Substitutions in a minibinder against a DUF1902 domain-containing protein

The target was a DUF1902 domain-containing protein from Pseudomonadota.

Target sequence: MNPVIVVKAAFDAEAGVWIIESSDVHGLRIEAPTLEALVERIPVAIQDLLGTDLSDDALIDTPIEVIAHAGTRVRLSLAA

Starting binder sequence: NALALFGLGEDDWLGREILRLAEKAENPNITLEELRELIKEFIRYVDENESQLSRAHRRVARRFYFWLVLRRERRLREELRRRAARAAQ

Predicted starting complex, target first:
Amino acid sequence: MNPVIVVKAAFDAEAGVWIIESSDVHGLRIEAPTLEALVERIPVAIQDLLGTDLSDDALIDTPIEVIAHAGTRVRLSLAA
Amino acid sequence: NALALFGLGEDDWLGREILRLAEKAENPNITLEELRELIKEFIRYVDENESQLSRAHRRVARRFYFWLVLRRERRLREELRRRAARAAQ
């Protein structure tokens, strides 16, 4: 059982989206409008990057830990 | 065309590469292995040109990368359905 894949996410305020700040898996360059959506996209993208196909590597069940930096830079009255 | 989805013109150097790869990815005969190779090719292209990427380019690259990923994922799910149907016979 291999250790956890760690992915760090950050909010890019100028683009208004969450992006991958760093990742144990090289080439993971994705964005999403919410952190929840980003977390949903990460396994799909990583599965492709690791070269795993469900037909060949369905037994690989490596956990992915997403660490997010959600600062207080966003004004609460403008959050909608 | 794929360029309209990402907001780049046909004269943009990244836009031209995206159009080239998207045409290959949209080929109905493309294999899952070929799709994976296209994704790797795009990753290498972005890496090789990192210093030339504007902010707009970086966003387009992220969106196109995931567009390719979703396309391959859909093809994988279709293949798994076909295998499950055959196994049930």
């Amino acid at each position: 059982m291999n250790p956890v894949i760690v992915v760090k996410a950050a909010f890019d305020a100028e683009a208004g989206v969450w992006i991958i700040e760093s990742s144990d898996v090289h080439g993971l360059r994705i964005e999403a409008p919410t952190l929840e959506a980003l977390v949903e996209r990460i396994p799909v993208a990583i599965q492709d990057l690791l070269g795993t196909d469900l037909s060949d590597d369905a037994l690989i069940d490596t956990p992915i830990e997403v660490i997010a930096h959600a600062g207080t830079r966003v004004r609460l009255s403008l959050a909608a | 065309n794929a360029l309209a989805l990402f907001g780049l013109g046909e004269d943009d150097w990244l836009g031209r590469e995206i159009l080239r790869l998207a045409e290959k990815a949209e080929n109905p005969n493309i294999t899952l292995e070929e799709l994976r190779e296209l994704i790797k090719e795009f990753i290498r292209y972005v890496d090789e040109n990192e210093s030339q990427l504007s902010r707009a380019h970086r966003r387009v690259a992220r969106r196109f990368y995931f567009w390719l990923v979703l396309r391959r994922e859909r093809r994988l799910r279709e293949e798994l359905r076909r295998r499950a149907a055959r196994a049930a016979q």

All structures and binding effects described here were computed rather than measured, so however reasonable they look, they remain predictions.

1. The first round changed F to N at position 66, in the binder's fourth helix, and the variant ranked far worse than the starting design, which remained the template. F66 had rested against target I30 and R41, whereas with N66 no reliable bound arrangement emerged. A small polar amide probably could not replace a ring covering an isoleucine and the aliphatic stem of an arginine.

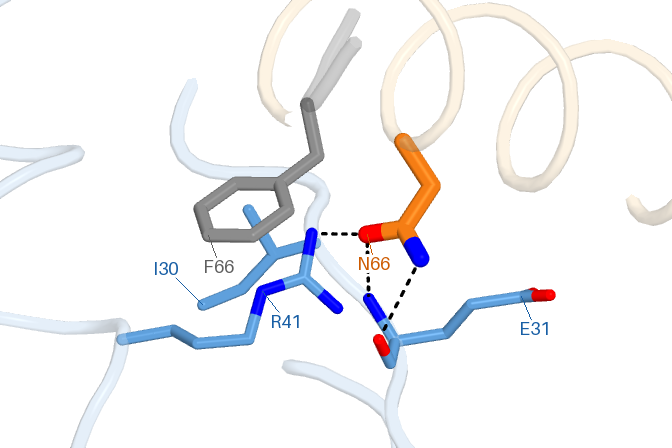
F to N at position 66, with the old side chain in gray, the new one in orange, and target I30, E31 and R41 in blue. These views use one predicted model apiece and draw its polar contacts as dashes; the text counts only contacts that most of the models share.

2. Predicted affinity was lower with R to T at position 55, so the substitution was dropped. R55, in helix 4, had formed salt bridges with target D12 and E14. Threonine made no lasting contact, and binder R59 also stopped packing against target E31. This acidic patch seemed to need a long, positively charged partner.

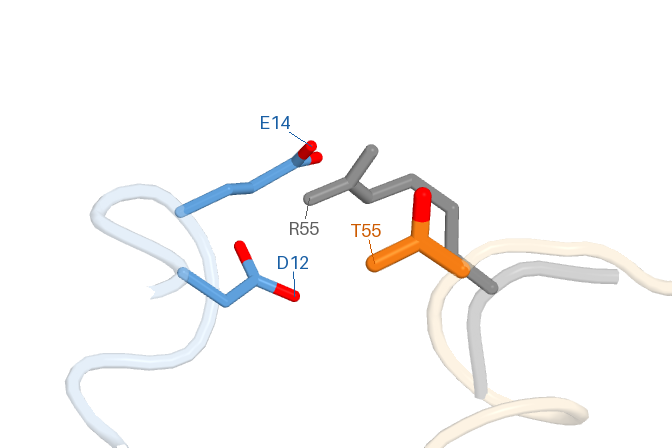
R to T at position 55, beside target D12 and E14.

3. This round combined I to V at position 39, R to K at position 59 and R to H at position 83, and it ranked far worse. In the template, I39 in helix 3 touched target D48, R59 paired with target E31, and R83 hydrogen-bonded to target S55. The variant could not be placed with confidence and was discarded, with no way to single out a culprit.

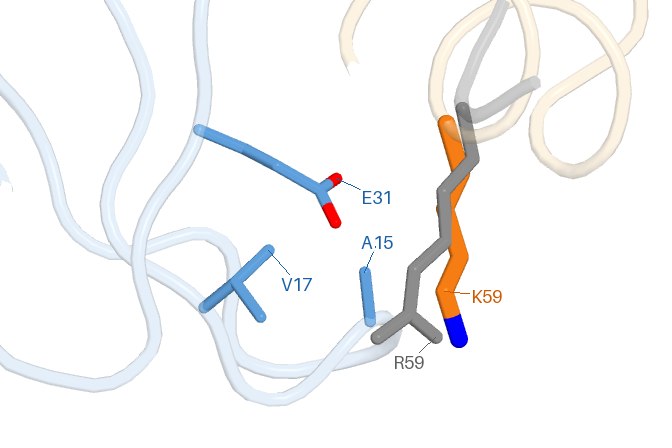
R to K at position 59, with target A15, V17 and E31.

4. A much weaker binder was expected from I to M at position 43, R to L at position 59 and V to G at position 69. I43 had lain against target G27, and V69 against V44 and A45 on the target's helix. Leucine could not keep the salt bridge to target E31, while glycine removed a packing side chain and may have loosened helix 4. Any of these changes might explain why no convincing complex was found, and none was kept.

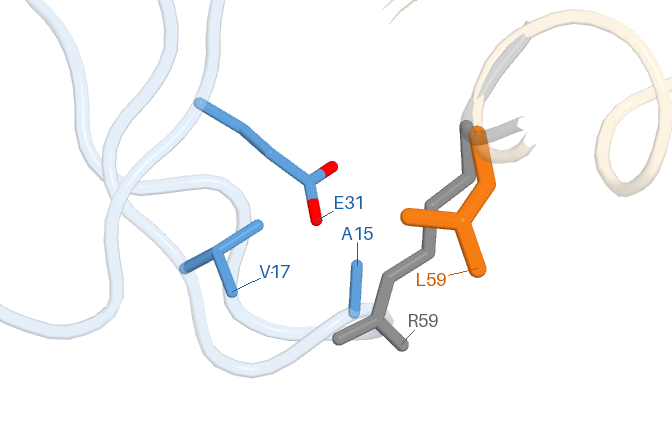
R to L at position 59, overlaid on the template's pose near target A15, V17 and E31.

5. Changing Y to N at position 65, V to A at position 69 and L to N at position 76 gave far lower predicted affinity. Y65 had spanned target R29, I30, A45 and L49, with V69 alongside and L76 against target D53. The binding mode became uncertain, plausibly because so much nonpolar surface vanished at once, and the template stayed as it was.

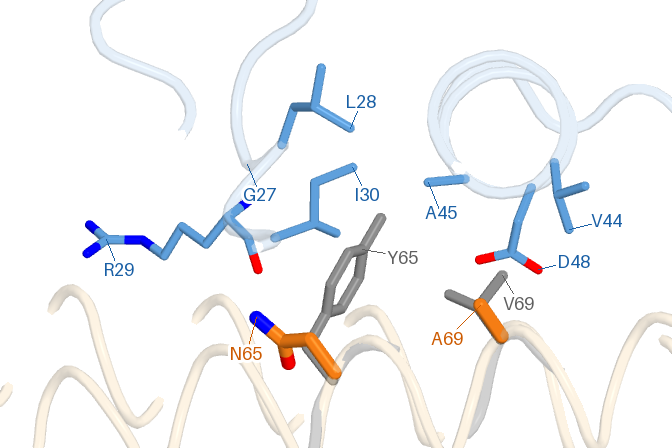
Y to N at position 65 and V to A at position 69, overlaid on the template's pose near target residues including R29, I30, V44 and A45.

6. With R to L at position 59, L to R at position 76 and R to Q at position 83, the design ranked far worse and was set aside. The original residues had contacted target E31, D53 and S55, respectively, and the variant had no dependable pose. Rounds 3 and 4 had also replaced R59, which made that position a suspect, although it had not been changed alone.

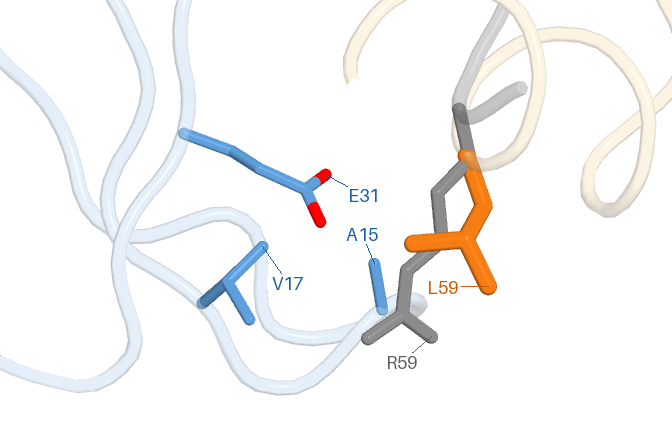
R to L at position 59, with target A15, V17 and E31.

7. On its own, R to Y at position 63 lowered predicted affinity sharply, so the arginine stayed. R63 had leaned on E31 in a target strand, and the tyrosine variant gave no trustworthy complex. A flexible cation presumably suited that carboxylate better than a stiff, neutral ring.

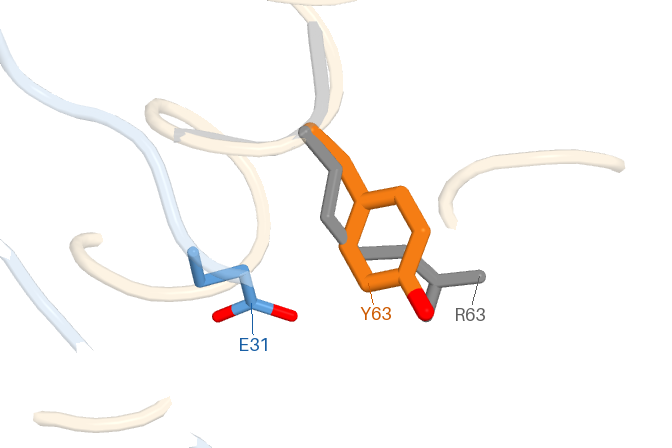
R to Y at position 63, overlaid on the template's pose next to target E31.

8. L to S at position 76 ranked better, and this variant became the template. Leucine had sat against target D53, while serine had no persistent partner. Elsewhere, binder R72 gained hydrogen bonds to target Q47 and the backbone of V44, and binder I43 reached target L49. In exchange, binder R36 lost target G51 and binder Y65 lost target R29. Taking a greasy side chain away from an aspartate may have helped, as may the resettling around it.

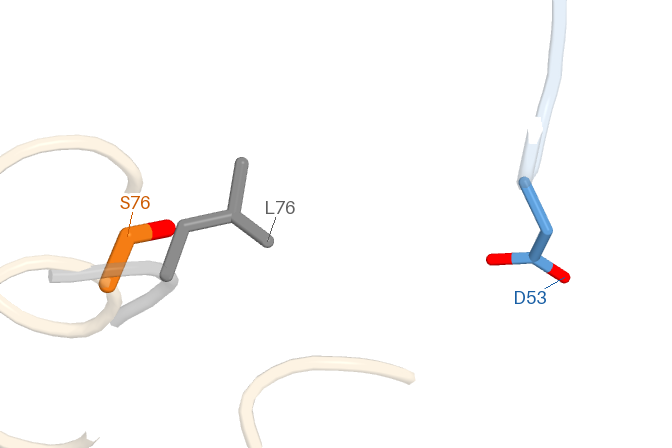
L to S at position 76, near target D53.

9. Together, R to H at position 59, F to W at position 66 and S to R at position 76 were expected to give a stronger binder, and all were carried into the template. H59 still touched target A15 and E31, but traded the salt bridge for hydrogen bonds to target D12 and E31. W66 stayed on target I30 and R41 and met V44 in place of A45. R76 lay along target D53 and formed a salt bridge with D56, a sensible match for an acidic loop. Binder R72 and R83 also picked up D53 and L54 in that target loop, though some contacts with the target's helix were lost. No substitution could be credited alone, but R76 had also appeared in round 6, so that poor result had not ruled out each of its parts.

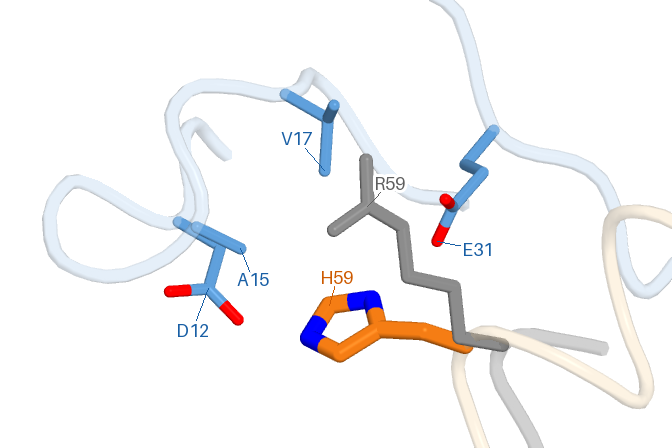
R to H at position 59, among target D12, A15, V17 and E31.

10. R to A at position 62 ranked worse than the new template and was not kept. R62 had stretched across target I19, R29, I30 and E31, forming a salt bridge with the last. Alanine touched only I30 and E31 of that set, suggesting that the arginine's reach, its charge or both were useful.

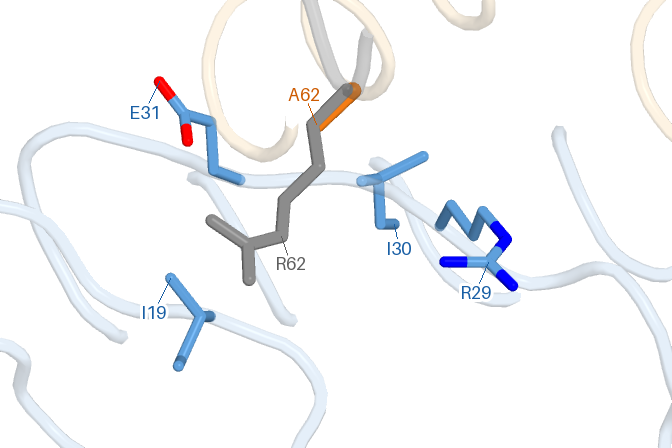
R to A at position 62, against target I19, R29, I30 and E31.

11. Predicted affinity fell with Q to E at position 52, A to V at position 61 and V to I at position 69, and the template was retained. Position 52 had no stable target contact either way, and V61 newly touched target R29. Despite its extra carbon, I69 only grazed target V44 and D48, where valine had packed, and binder R72 lost its salt bridge to target D53. Added bulk may have shifted helix 4, but the individual effects could not be separated.

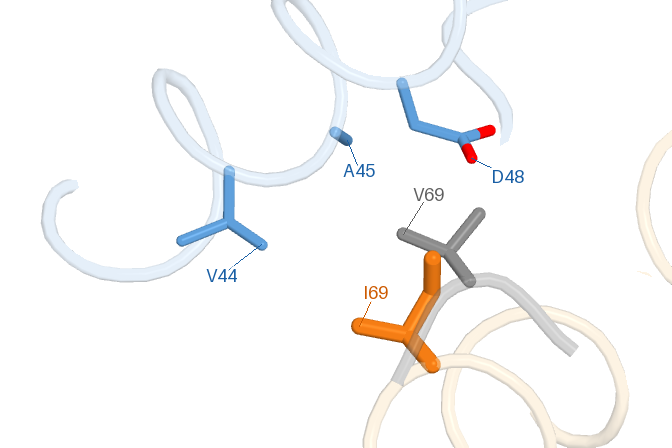
V to I at position 69, facing target V44, A45 and D48.

12. After R to K at position 72, the ranking was about the same, and the template kept arginine. Lysine preserved the salt bridges to target D48 and D53, so a positive charge on a long side chain appeared to be enough here.

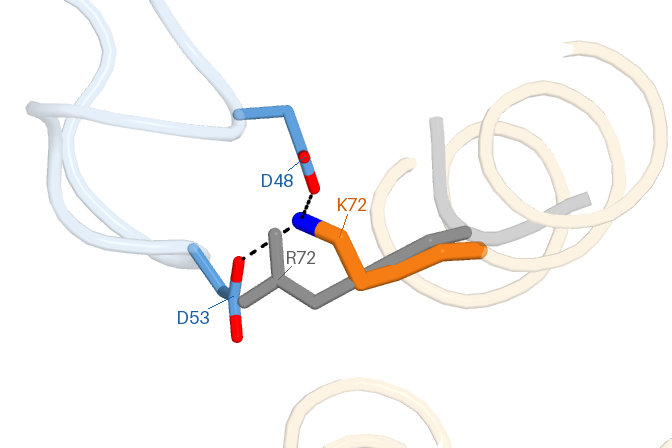
R to K at position 72, with target D48 and D53.

13. W to M at position 67 left predicted affinity essentially unchanged and was not adopted. Although this position lay in helix 4 right beside W66, neither side chain engaged the target consistently, which probably explained the tolerance.

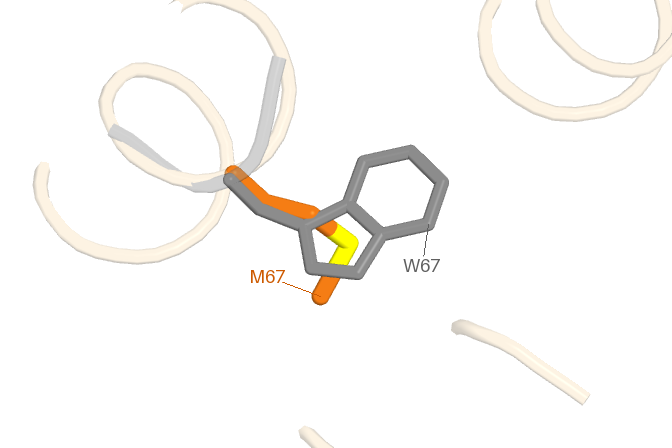
W to M at position 67, with no target residue close enough to draw.

14. The variant with R to K at position 55, R to K at position 63 and L to Y at position 80 ranked far worse and was rejected. K55 held target E14 but lost D12. K63 merely brushed target E31, with which R63 had formed a salt bridge in the template. Y80 gave up the leucine's contact with target L54, as did the unchanged binder R83. Unlike at position 72, lysine did not reproduce arginine's contacts, though the tyrosine may have shared the blame.

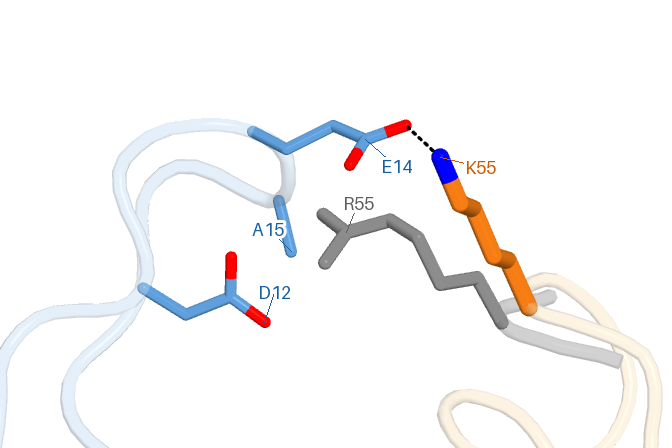
R to K at position 55, near target D12, E14 and A15.

15. About equal binding was expected for I to L at position 30, in a binder loop. Neither isomer made a sustained contact with the target, and the template was left alone.

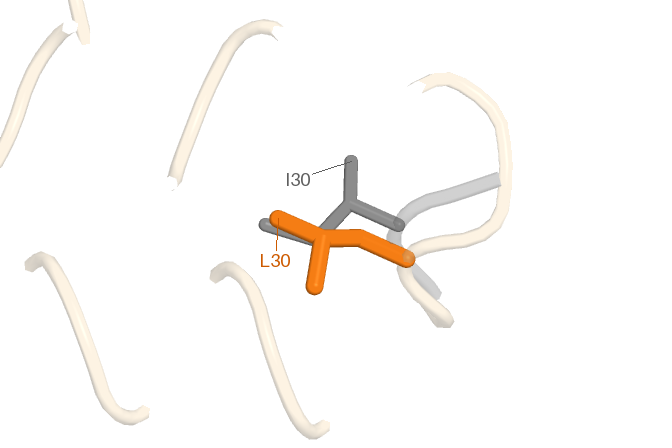
I to L at binder position 30, with no target residue near enough to show.

16. L to E at position 5 ranked roughly level with the template and was not carried forward. This helix 1 site had no regular target partner before or after, so the new charge apparently mattered little.

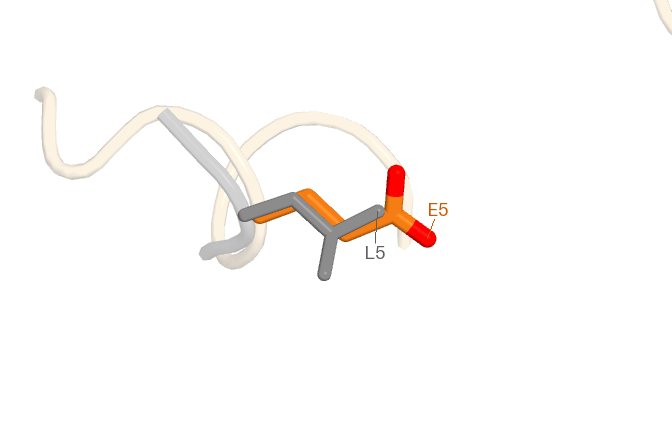
L to E at position 5, with no target residue within drawing range.

The best design overall came from round 9 and ranked far better than the start, with a confidently modelled interface. Its net substitutions were R to H at position 59, F to W at position 66 and L to R at position 76.

Final binder sequence: NALALFGLGEDDWLGREILRLAEKAENPNITLEELRELIKEFIRYVDENESQLSRAHRHVARRFYWWLVLRRERRRREELRRRAARAAQ

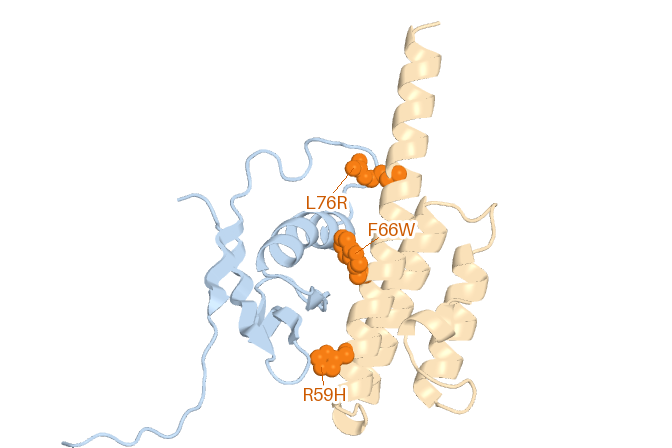
The final complex, with the target in pale blue, the binder in pale orange, and side chains that differ from the start as orange spheres.

The predictions favored an interface carried by binder helix 4, with I43, V46 and D47 of helix 3 supporting it at target H26, G27 and R29. At the center they favored aromatics at binder positions 65 and 66 and a compact valine at 69, covering target I30 and the nearby helix around R41 and V44. On one side, target D12, E14 and E31 were best met by arginines at 55, 62 and 63 and a hydrogen-bonding histidine at 59. On the other, target D48, D53 and D56 were matched by arginine or lysine at 72 and arginine at 76, with leucine at 80 against target L54.

The clearest things to avoid, each tested alone, were a small polar residue at binder position 66, tyrosine at 63, and short neutral side chains at 55 or 62. Leucine at 76 also ranked below serine. The predictions disfavored leucine or lysine at 59, lysine at 55 and 63, asparagine at 65, tyrosine at 80 and resizing V69 as well, but only in combinations, so those cautions were less certain.